A minibinder for a bacterial flagellar basal body rod protein

The starting design is a 78-residue helical minibinder that lays its second helix against a flagellar basal body rod protein from bacteria.

Target: MIKGIYSVARGMVQRSQNIDIIANNIANINTTAYKREIPFSEYINEAGEAQFKKLTSMQQGETVLTSNPLDVAISGRGFFMIKNSDGQYELTRDGRFRLSDDGYIVDGNGNKVQGKSGEIYMGELIRNKDSEIKISNNGEIRVGNQFIDTILVVDVEFPESLSRIGASNFLLGNQPFKELNEDDFKLAQGYLEESNTNPILEMEAMIALNKSYETSQKIINALDQSLDHANQIGKI

Starting design: SHLPKREFDRALAALAQSDDPKVLSAVVLIKAMQNARRQGSKNERLKRWLRRQARRVAAEVDSEIAKRLLRQAIDELQ

Computed backbone of the complex, before any changes:
């Protein structure tokens, strides 16, 4: 009787967590650079212990042309680095940037996008509306012929386990990071990365909430492939 | 006609314990609509898709409480 109660209580907690994961994924299917949380109804580690571990799929989403000169997508590995108002660093693949009134490149929340020289200051040159902003594949920013800075692109060892803050942002915290170079990524000015989830995938996950062992096995196999990919990222 | 937040949340938590797949689909859709509203989403395509799915599930589910919560979530997603 006690073991049966424990199994029911564990199953109820796991279902509630999967419902929340699927609901959040659905709410963000059209959110720029949103990274899908992996729902599963059953996860057992190799020691035979029942665990529920929320993992984030870092699969790159499709890239779409927007023609906005401060929209930037990353092709390949890495994240943009954002410094928020508390002085903490956030990582994101959401490249919807704009100019602040003070002349800095900021994200949608007004937080400053980091370059190799720190916060990216465009200065008085950009107040001349005739000056065209060019962002090269390696992240160099030029206004007219003047070099401004290079957008910082970084990576971490275990991106799938980063703590989510907001829809498409992750908190760096105390994790070490590496600056990436042009061998690891290309930036595409005028493009944005889409969410890496879709309604069909989430509808399948809703059906899996009541499915038996067969569905759980498919999720375990997909999770195993994602973990292998994360380990390979750590070797680079 | 709308339930207060505390009563809504209590009813939603009770529905989440159902074994009925249609009730669980209702719970997921209600939570997705709440998340979209909380984020201040201006994505009208997503809102239309969510309302459409919520109306479909409301027509199919046998639980009157689930129907009521779905309709309230639809109204609040405006």
């Amino acid at each position: 009787m006690i073991k049966g109660i424990y199994s029911v209580a564990r199953g109820m907690v796991q279902r509630s967590q999967n419902i929340d994961i699927i609901a959040n994924n659905i709410a963000n299917i059209n959110t720029t650079a949103y990274k899908r949380e992996i729902p599963f109804s059953e996860y057992i580690n190799e020691a035979g212990e029942a665990q529920f571990k929320k993992l984030t799929s870092m699969q790159q989403g499709e890239t779409v042309l927007t023609s906005n000169p401060l929209d930037v997508a990353i092709s390949g590995r890495g994240f943009f680095m954002i410094k928020n108002s508390d002085g903490q660093y956030e990582l994101t693949r959401d490249g919807r940037f704009r100019l602040s009134d003070d002349g800095y490149i900021v994200d949608g929340n007004g937080n400053k996008v980091q370059g190799k020289s720190g916060e990216i200051y465009m200065g008085e040159l950009i107040r001349n509306k005739d000056s065209e902003i060019k962002i090269s594949n390696n992240g160099e920013i030029r206004v007219g012929n003047q070099f401004i800075d290079t957008i910082l692109v970084v990576d971490v060892e275990f991106p799938e386990s980063l703590s989510r803050i907001g829809a498409s942002n992750f908190l760096l915290g105390n994790q070490p990071f590496k600056e990436l170079n042009e061998d690891d990524f290309k930036l595409a000015q005028g493009y944005l990365e889409e969410s890496n989830t879709n309604p069909i995938l989430e509808m399948e996950a809703m059906i899996a909430l009541n499915k038996s062992y067969e569905t759980s096995q498919k999720i375990i196999n997909a999770l195993d492939q994602s973990l292998d990919h994360a380990n390979q990222i750590g070797k680079i | 006609s709308h339930l207060p937040k505390r009563e809504f949340d209590r009813a939603l938590a009770a529905l989440a314990q159902s074994d009925d797949p249609k009730v669980l689909s209702a719970v997921v859709l209600i939570k997705a609509m709440q998340n979209a509203r909380r984020q201040g989403s201006k994505n009208e395509r997503l809102k239309r898709w969510l309302r459409r799915q919520a109306r479909r599930v409301a027509a199919e589910v046998d639980s009157e409480i689930a129907k009521r919560l779905l309709r309230q979530a639809i109204d609040e997603l405006q």

Along that helix, binder Pro21, Leu24, Val27, Val28, Lys31 and Ala32 meet two helical stretches of the target, Arg15 to Ile26 and Met206 to Asn210. The preceding loop reaches target Arg15, while the following loop and third helix touch target Ala27, Ile29, Asn30 and Pro199.

All structures and effects on binding described here are computed estimates, untested by experiment. Each step makes one or more replacements in the working design, meaning the best so far, and is compared with it.

Step 1. A32I replaces a binder alanine in helix 2 that rests against target Ala23 and Ile26. The binder with A32I should bind far less avidly than the working design. The model finds no reliable placement for it, possibly because a branched side chain cannot fit where the helices approach so closely. Ala32 stays.

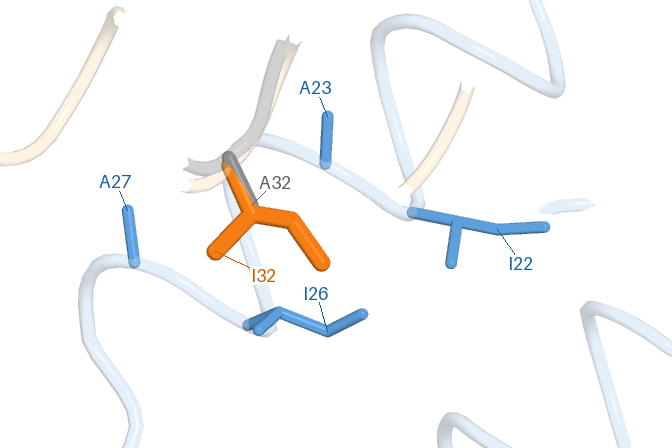
A32I overlaid on the earlier pose near target Ala23 and Ile26, with the old side chain gray, the new one orange and target residues blue. These views use one predicted model apiece and draw its polar contacts as dashes; the description keeps to bonds found in a majority of the models.

Step 2. D19Q changes the binder's loop aspartate, which forms a salt bridge with target Arg15. This replacement is predicted to be about neutral for binding. Gln19 lies against target Tyr213 and Gln217 instead, and these contacts may offset the lost charge pair. The working design keeps Asp19.

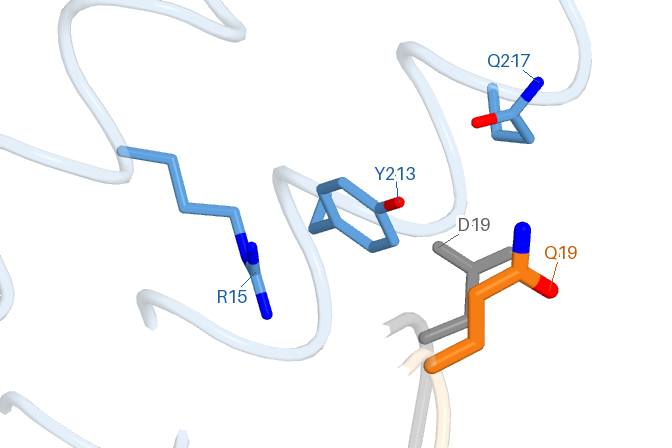
D19Q with target Arg15, Tyr213 and Gln217.

Step 3. L24K alters a binder leucine early in helix 2 that leans on target Arg15. With L24K, the modeled complex seems much more loosely bound. No dependable pose emerges. Lysine probably suits the site poorly because it trades a nonpolar surface for a positive charge beside an arginine. Leu24 is retained.

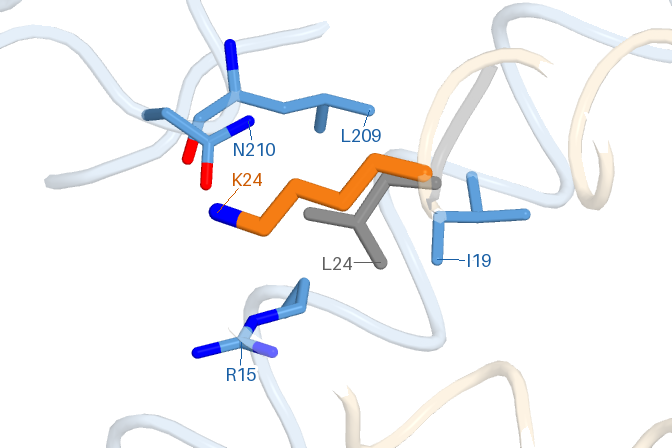
L24K overlaid on the earlier pose, with target Arg15, Ile19, Leu209 and Asn210.

Step 4. V28R replaces the helix 2 valine nestled among target Ile19, Ile22, Ala23 and Met206. The binder is now predicted to bind much less readily. Its position on the target becomes uncertain, plausibly because a long, charged side chain is hard to accommodate in a compact hydrophobic patch. Val28 remains.

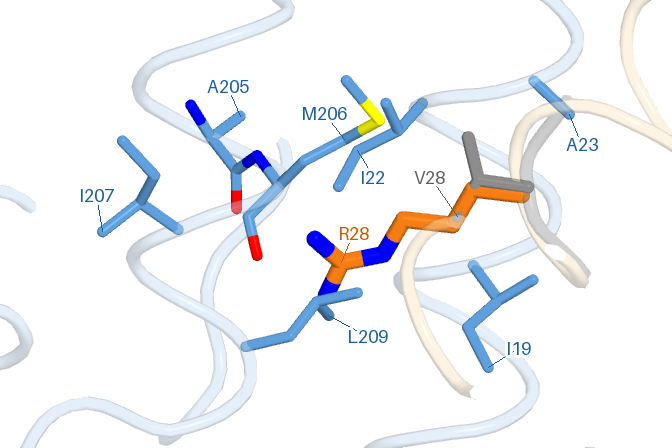
V28R overlaid on the earlier pose, among target Ile19, Ile22, Ala23 and Met206.

Step 5. A32Y+N43Y changes binder Ala32, which contacts target Ala23 and Ile26, and binder Asn43, a loop residue against target Asn30. The prediction for the pair is a large setback. The variant has no convincing docked arrangement. Crowding at position 32 would agree with step 1, but this step cannot separate the two tyrosines. Both are discarded.

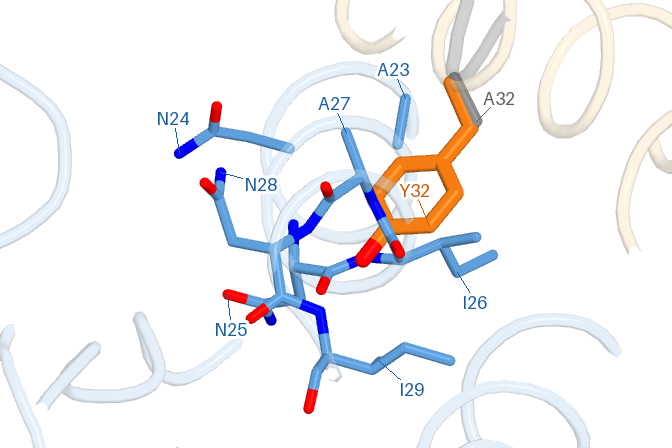
A32Y overlaid on the earlier pose, with target Ala23 through Ile29.

Step 6. K22P replaces a binder lysine in the first turn of helix 2 that has no consistent contact with the target. For this variant, the predicted strength of binding grows. Pro22 makes no consistent contact either, so the interface does not explain the gain. Proline is often comfortable at the start of a helix and may stiffen this one. K22P enters the working design.

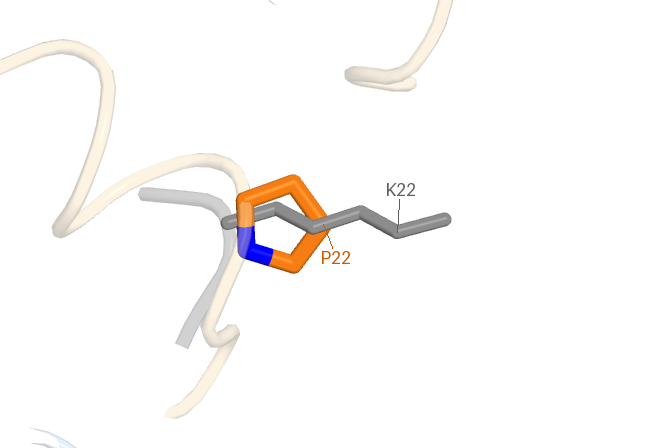
K22P, with no target residue close enough to be drawn.

Step 7. A32L substitutes leucine for the binder alanine facing target Ala23 and Ile26. This binder should hold the target far less avidly than the working design. It cannot be placed with confidence. Leucine favors helices more than isoleucine does, so their shared result suggests that size is the difficulty. Ala32 is kept.

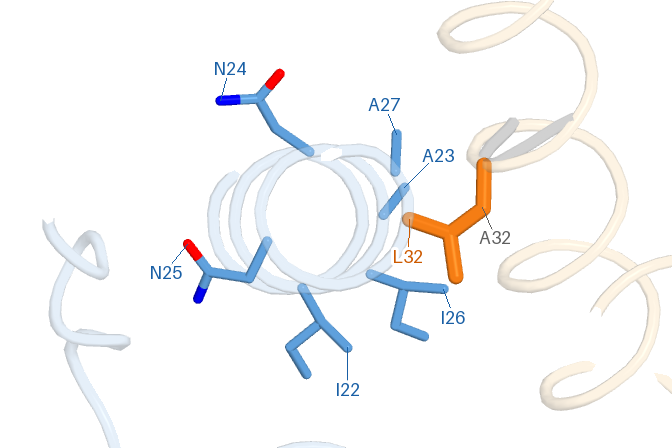
A32L overlaid on the earlier pose, with target Ile22 through Ala27.

Step 8. N43T+R45E changes binder Asn43, which lies against target Asn30, and Arg45, which sits near the start of helix 3 without a lasting target contact. The pair is predicted to be strongly beneficial for binding. Thr43 hydrogen-bonds to target Asn30, and Glu45 grazes the same residue. The new bond may anchor the loop, and a negative charge often stabilizes the start of a helix, but neither replacement can be credited alone. Both are carried forward.

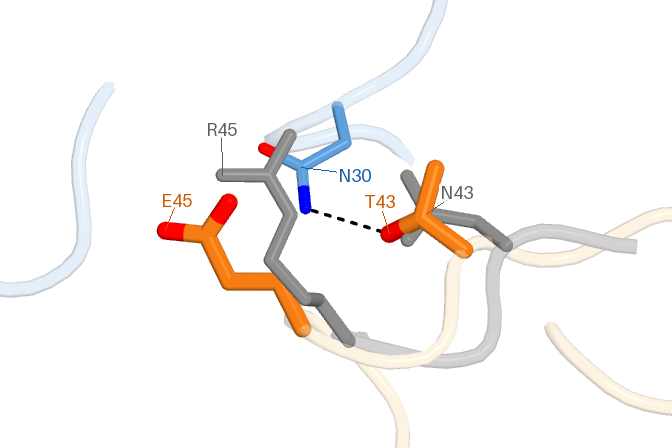
N43T+R45E beside target Asn30.

Step 9. K31Y replaces the helix 2 lysine that lies along target Ile19 and forms a salt bridge with target Asp20. With K31Y, the computed complex seems far more loosely bound. The pose is unreliable. Lysine offers a nonpolar stem to the isoleucine and a charged tip to the aspartate, and a rigid, neutral ring probably cannot serve both. Lys31 stays.

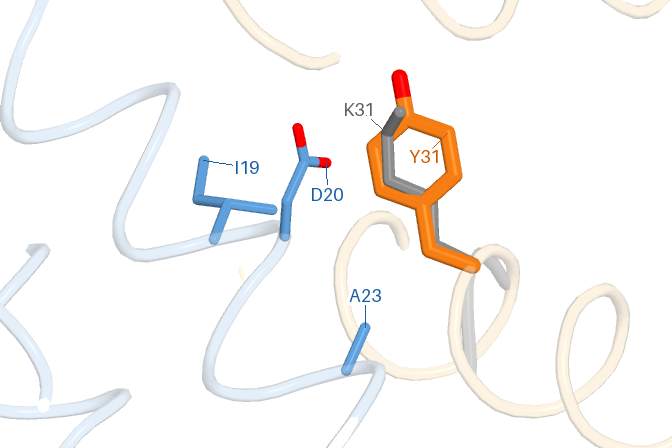
K31Y with target Ile19, Asp20 and Ala23.

Step 10. A36K changes a binder alanine late in helix 2 that just brushes target Ala27. The binder is now expected to bind much less readily. Lys36 also only brushes that alanine, while binder Thr43 gains packing against target Asn30 and binder Leu50 against target Ile26. These contacts do not account for the loss, though a long, charged residue may be awkward here. The replacement is dropped.

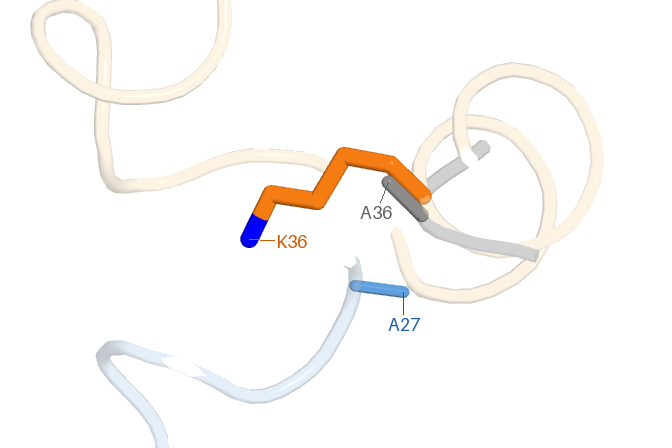
A36K beside target Ala27.

Step 11. V28Y replaces the binder valine that, in the working design, touches target Ile19, Ile22 and Met206. The computed result is a major setback. No trustworthy pose is found. Since an aromatic ring fares as poorly as arginine, the patch likely lacks room for large side chains, charged or not. Val28 is retained.

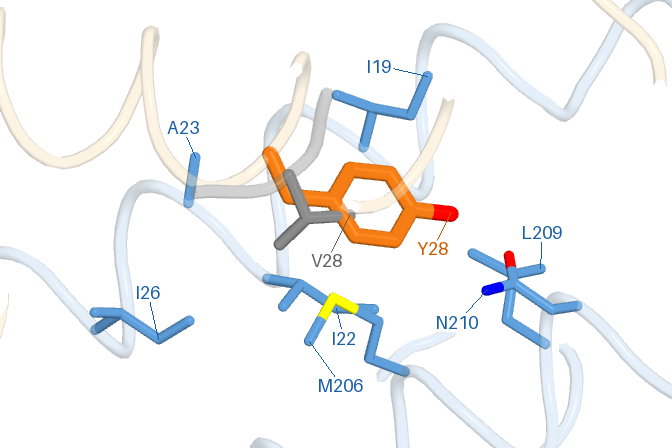
V28Y with target Ile19, Ile22, Ala23 and Met206.

Step 12. A32Y, now on its own, replaces the binder alanine against target Ala23 and Ile26. The predicted strength of binding shrinks sharply. The model again settles on no clear placement. This tyrosine alone could therefore explain step 5, and together with isoleucine and leucine it points to a tight space. Ala32 remains.

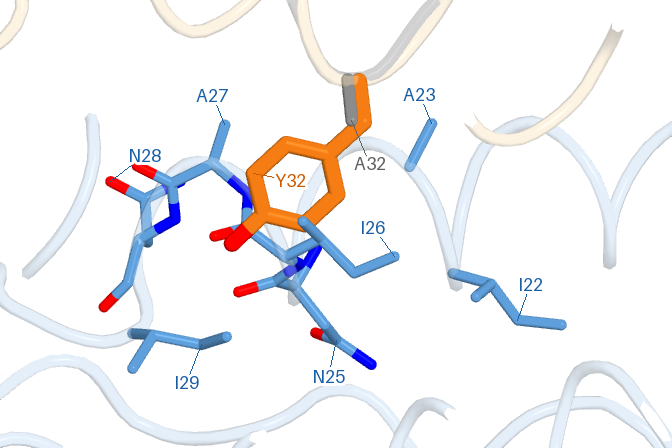
A32Y overlaid on the earlier pose, near target Ala23, Ile26 and Ala27.

Step 13. S18T+L46N changes binder Ser18, a loop residue whose backbone now hydrogen-bonds to target Tyr213, and Leu46, which rests on target Ala27 from helix 3. This binder should bind far less avidly than the working design. The Thr18 backbone bonds to target Arg15 instead. Asn46 bonds to the backbone of target Ala27 and Asn30, and also packs against and bonds to Asn30 itself. Binder Leu24 and Glu45 gain packing on target Ile19 and Asn30, respectively. The added bonds may not repay the loss of a hydrophobic leucine, although either replacement could be responsible. Neither is kept.

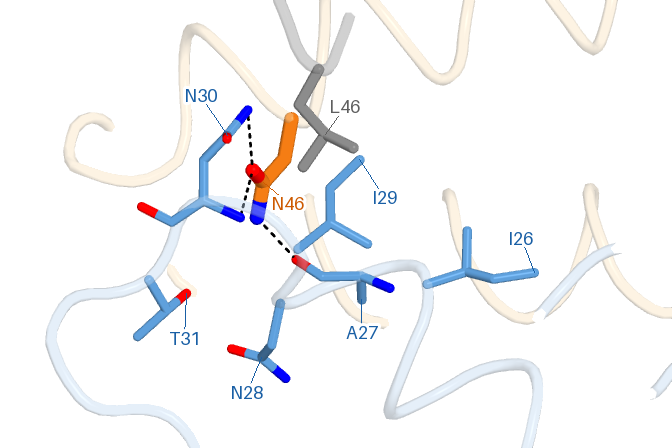
L46N with target Ile26 through Thr31.

Step 14. S41N replaces a binder serine, in the loop between helices 2 and 3, that has no regular target contact. It is predicted to be beneficial for binding. Asn41 only skims target Arg96, but binder Gln39 gains a hydrogen bond to target Asn24, while binder Leu46 loses its packing on target Ala27. The benefit may be indirect, through a shift of the loop. S41N joins the working design.

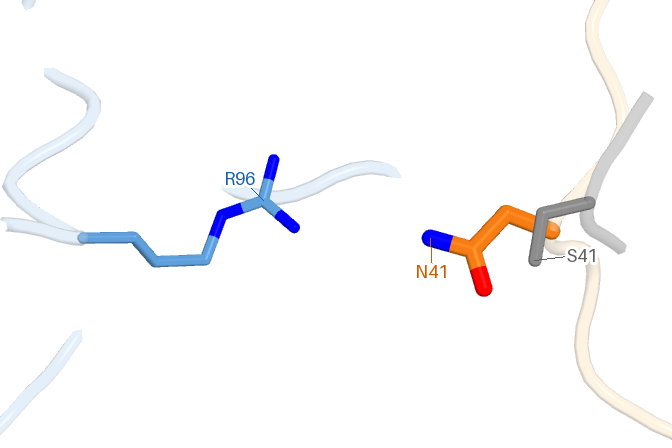
S41N beside target Arg96.

Step 15. Q53N shortens a binder glutamine in helix 3 that lightly touches target Met203. With Q53N, the modeled complex seems about as tightly bound. Asn53 has no persistent target contact, which suggests that the original touch contributes little. Gln53 stays.

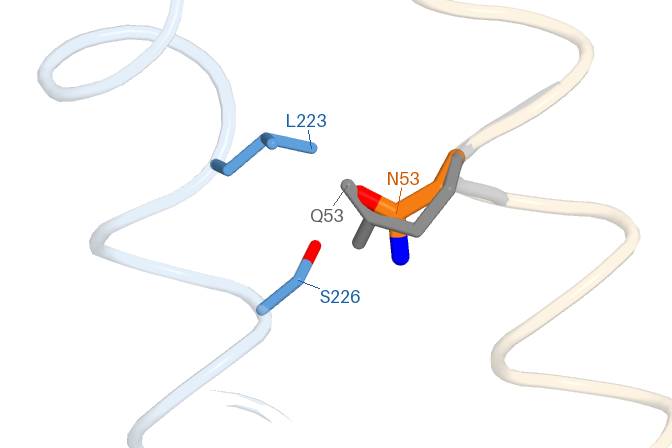
Q53N with target Leu223 and Ser226, the old binder overlaid on the new pose.

Step 16. K31M+N35D changes two residues of helix 2. Binder Lys31 contacts target Ile19 and Asp20, and binder Asn35 grazes target Ala23, Asn24 and Ala27. The binder is now predicted to bind far less readily. It has no well-defined pose. Methionine cannot form the salt bridge, and Asp35 adds negative charge a helical turn away, so the pair may leave target Asp20 poorly matched. Their separate effects are unknown, and both are dropped.

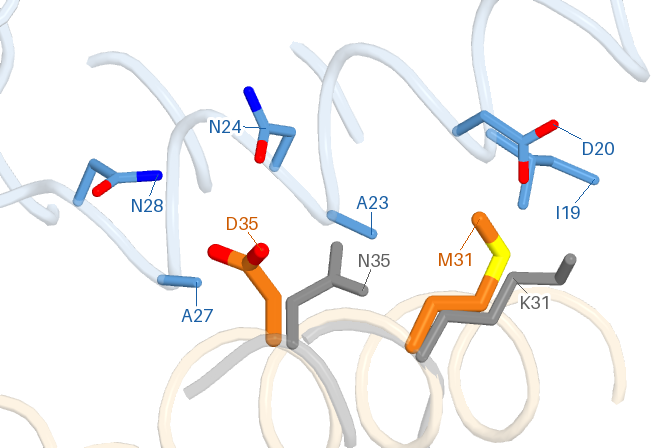
K31M+N35D overlaid on the earlier pose, with target Ile19, Asp20, Ala23, Asn24 and Ala27.

Step 17. S25I replaces a helix 2 serine in faint contact with target Met206 and Asn210. The prediction is an essentially neutral change. Ile25 packs against target Met206, and binder Leu46 regains its contact with target Ala27. The position apparently accepts a larger, nonpolar residue without profiting from it. Ser25 is kept.

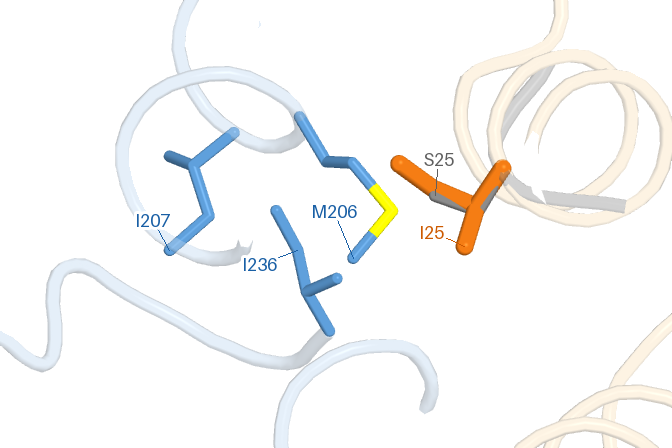
S25I with target Met206, Ile207 and Ile236, the old binder overlaid on the new pose.

Step 18. K42F replaces a binder loop lysine that hydrogen-bonds to target Asn28, Thr31 and the backbone of Ala27. For this variant, the predicted strength of binding falls. Phe42 finds no stable contact, though binder Asp19 gains a backbone hydrogen bond to target Tyr213 and binder Ala36 packs on target Ala27. The likely cost is the lysine's polar network, which a phenyl ring cannot supply. Lys42 remains.

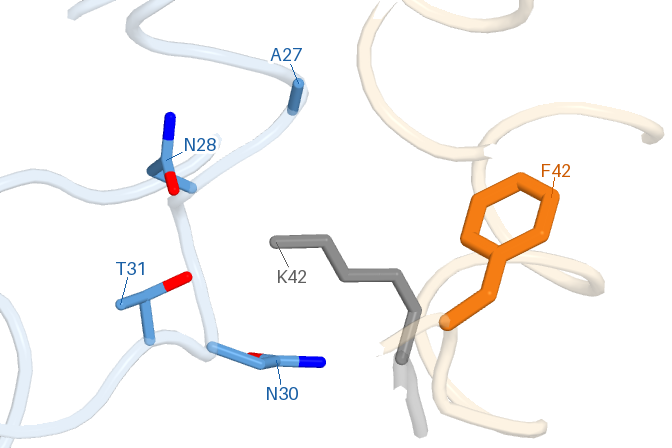
K42F with target Ala27, Asn28, Asn30 and Thr31.

The best design overall is that of step 14, carrying K22P+S41N+N43T+R45E. It is predicted to bind far better than the starting design, and its interface is modeled with confidence.

Final design: SHLPKREFDRALAALAQSDDPPVLSAVVLIKAMQNARRQGNKTEELKRWLRRQARRVAAEVDSEIAKRLLRQAIDELQ

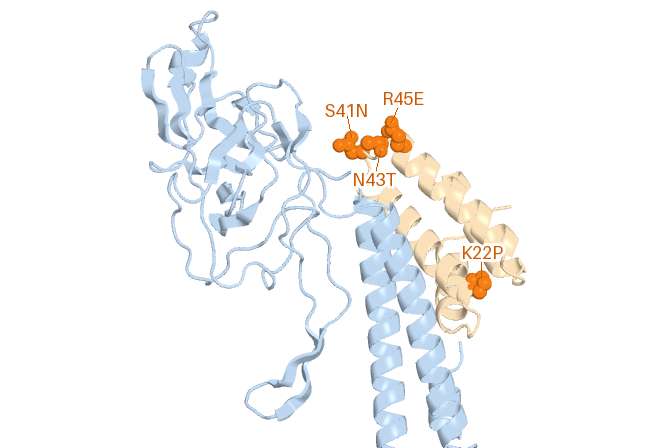
The final complex, with the target pale blue, the binder pale orange and side chains that differ from the start as orange spheres.

Against this target, the predictions favor a closely fitted helix 2 with compact nonpolar side chains at its center. Binder Val28 sits among target Ile19, Ile22, Ala23 and Met206, and binder Ala32 against target Ala23 and Ile26. They are flanked by binder Leu24, on target Arg15 and Tyr213, and by binder Lys31, whose stem and positive charge suit target Ile19 and Asp20. Binder Pro21 on target Asn210 and binder Trp49 on target Pro199 and Met203 extend the packing, though neither was varied.

Toward the target's loop, the predictions favor hydrogen-bonding side chains: binder Gln39 for target Asn24 and Asn28, Lys42 for target Asn28, Thr31 and the Ala27 backbone, and Thr43, introduced together with Glu45, for target Asn30. Binder Pro22 and Asn41 appear to help with little or no direct contact, while binder positions 19, 25 and 53 tolerate the alternatives tried. The predictions argue against bulk at binder positions 28 and 32, lysine at 24 or 36, and giving up the lysines at 31 or 42. Extra contacts alone are no guarantee of stronger predicted binding.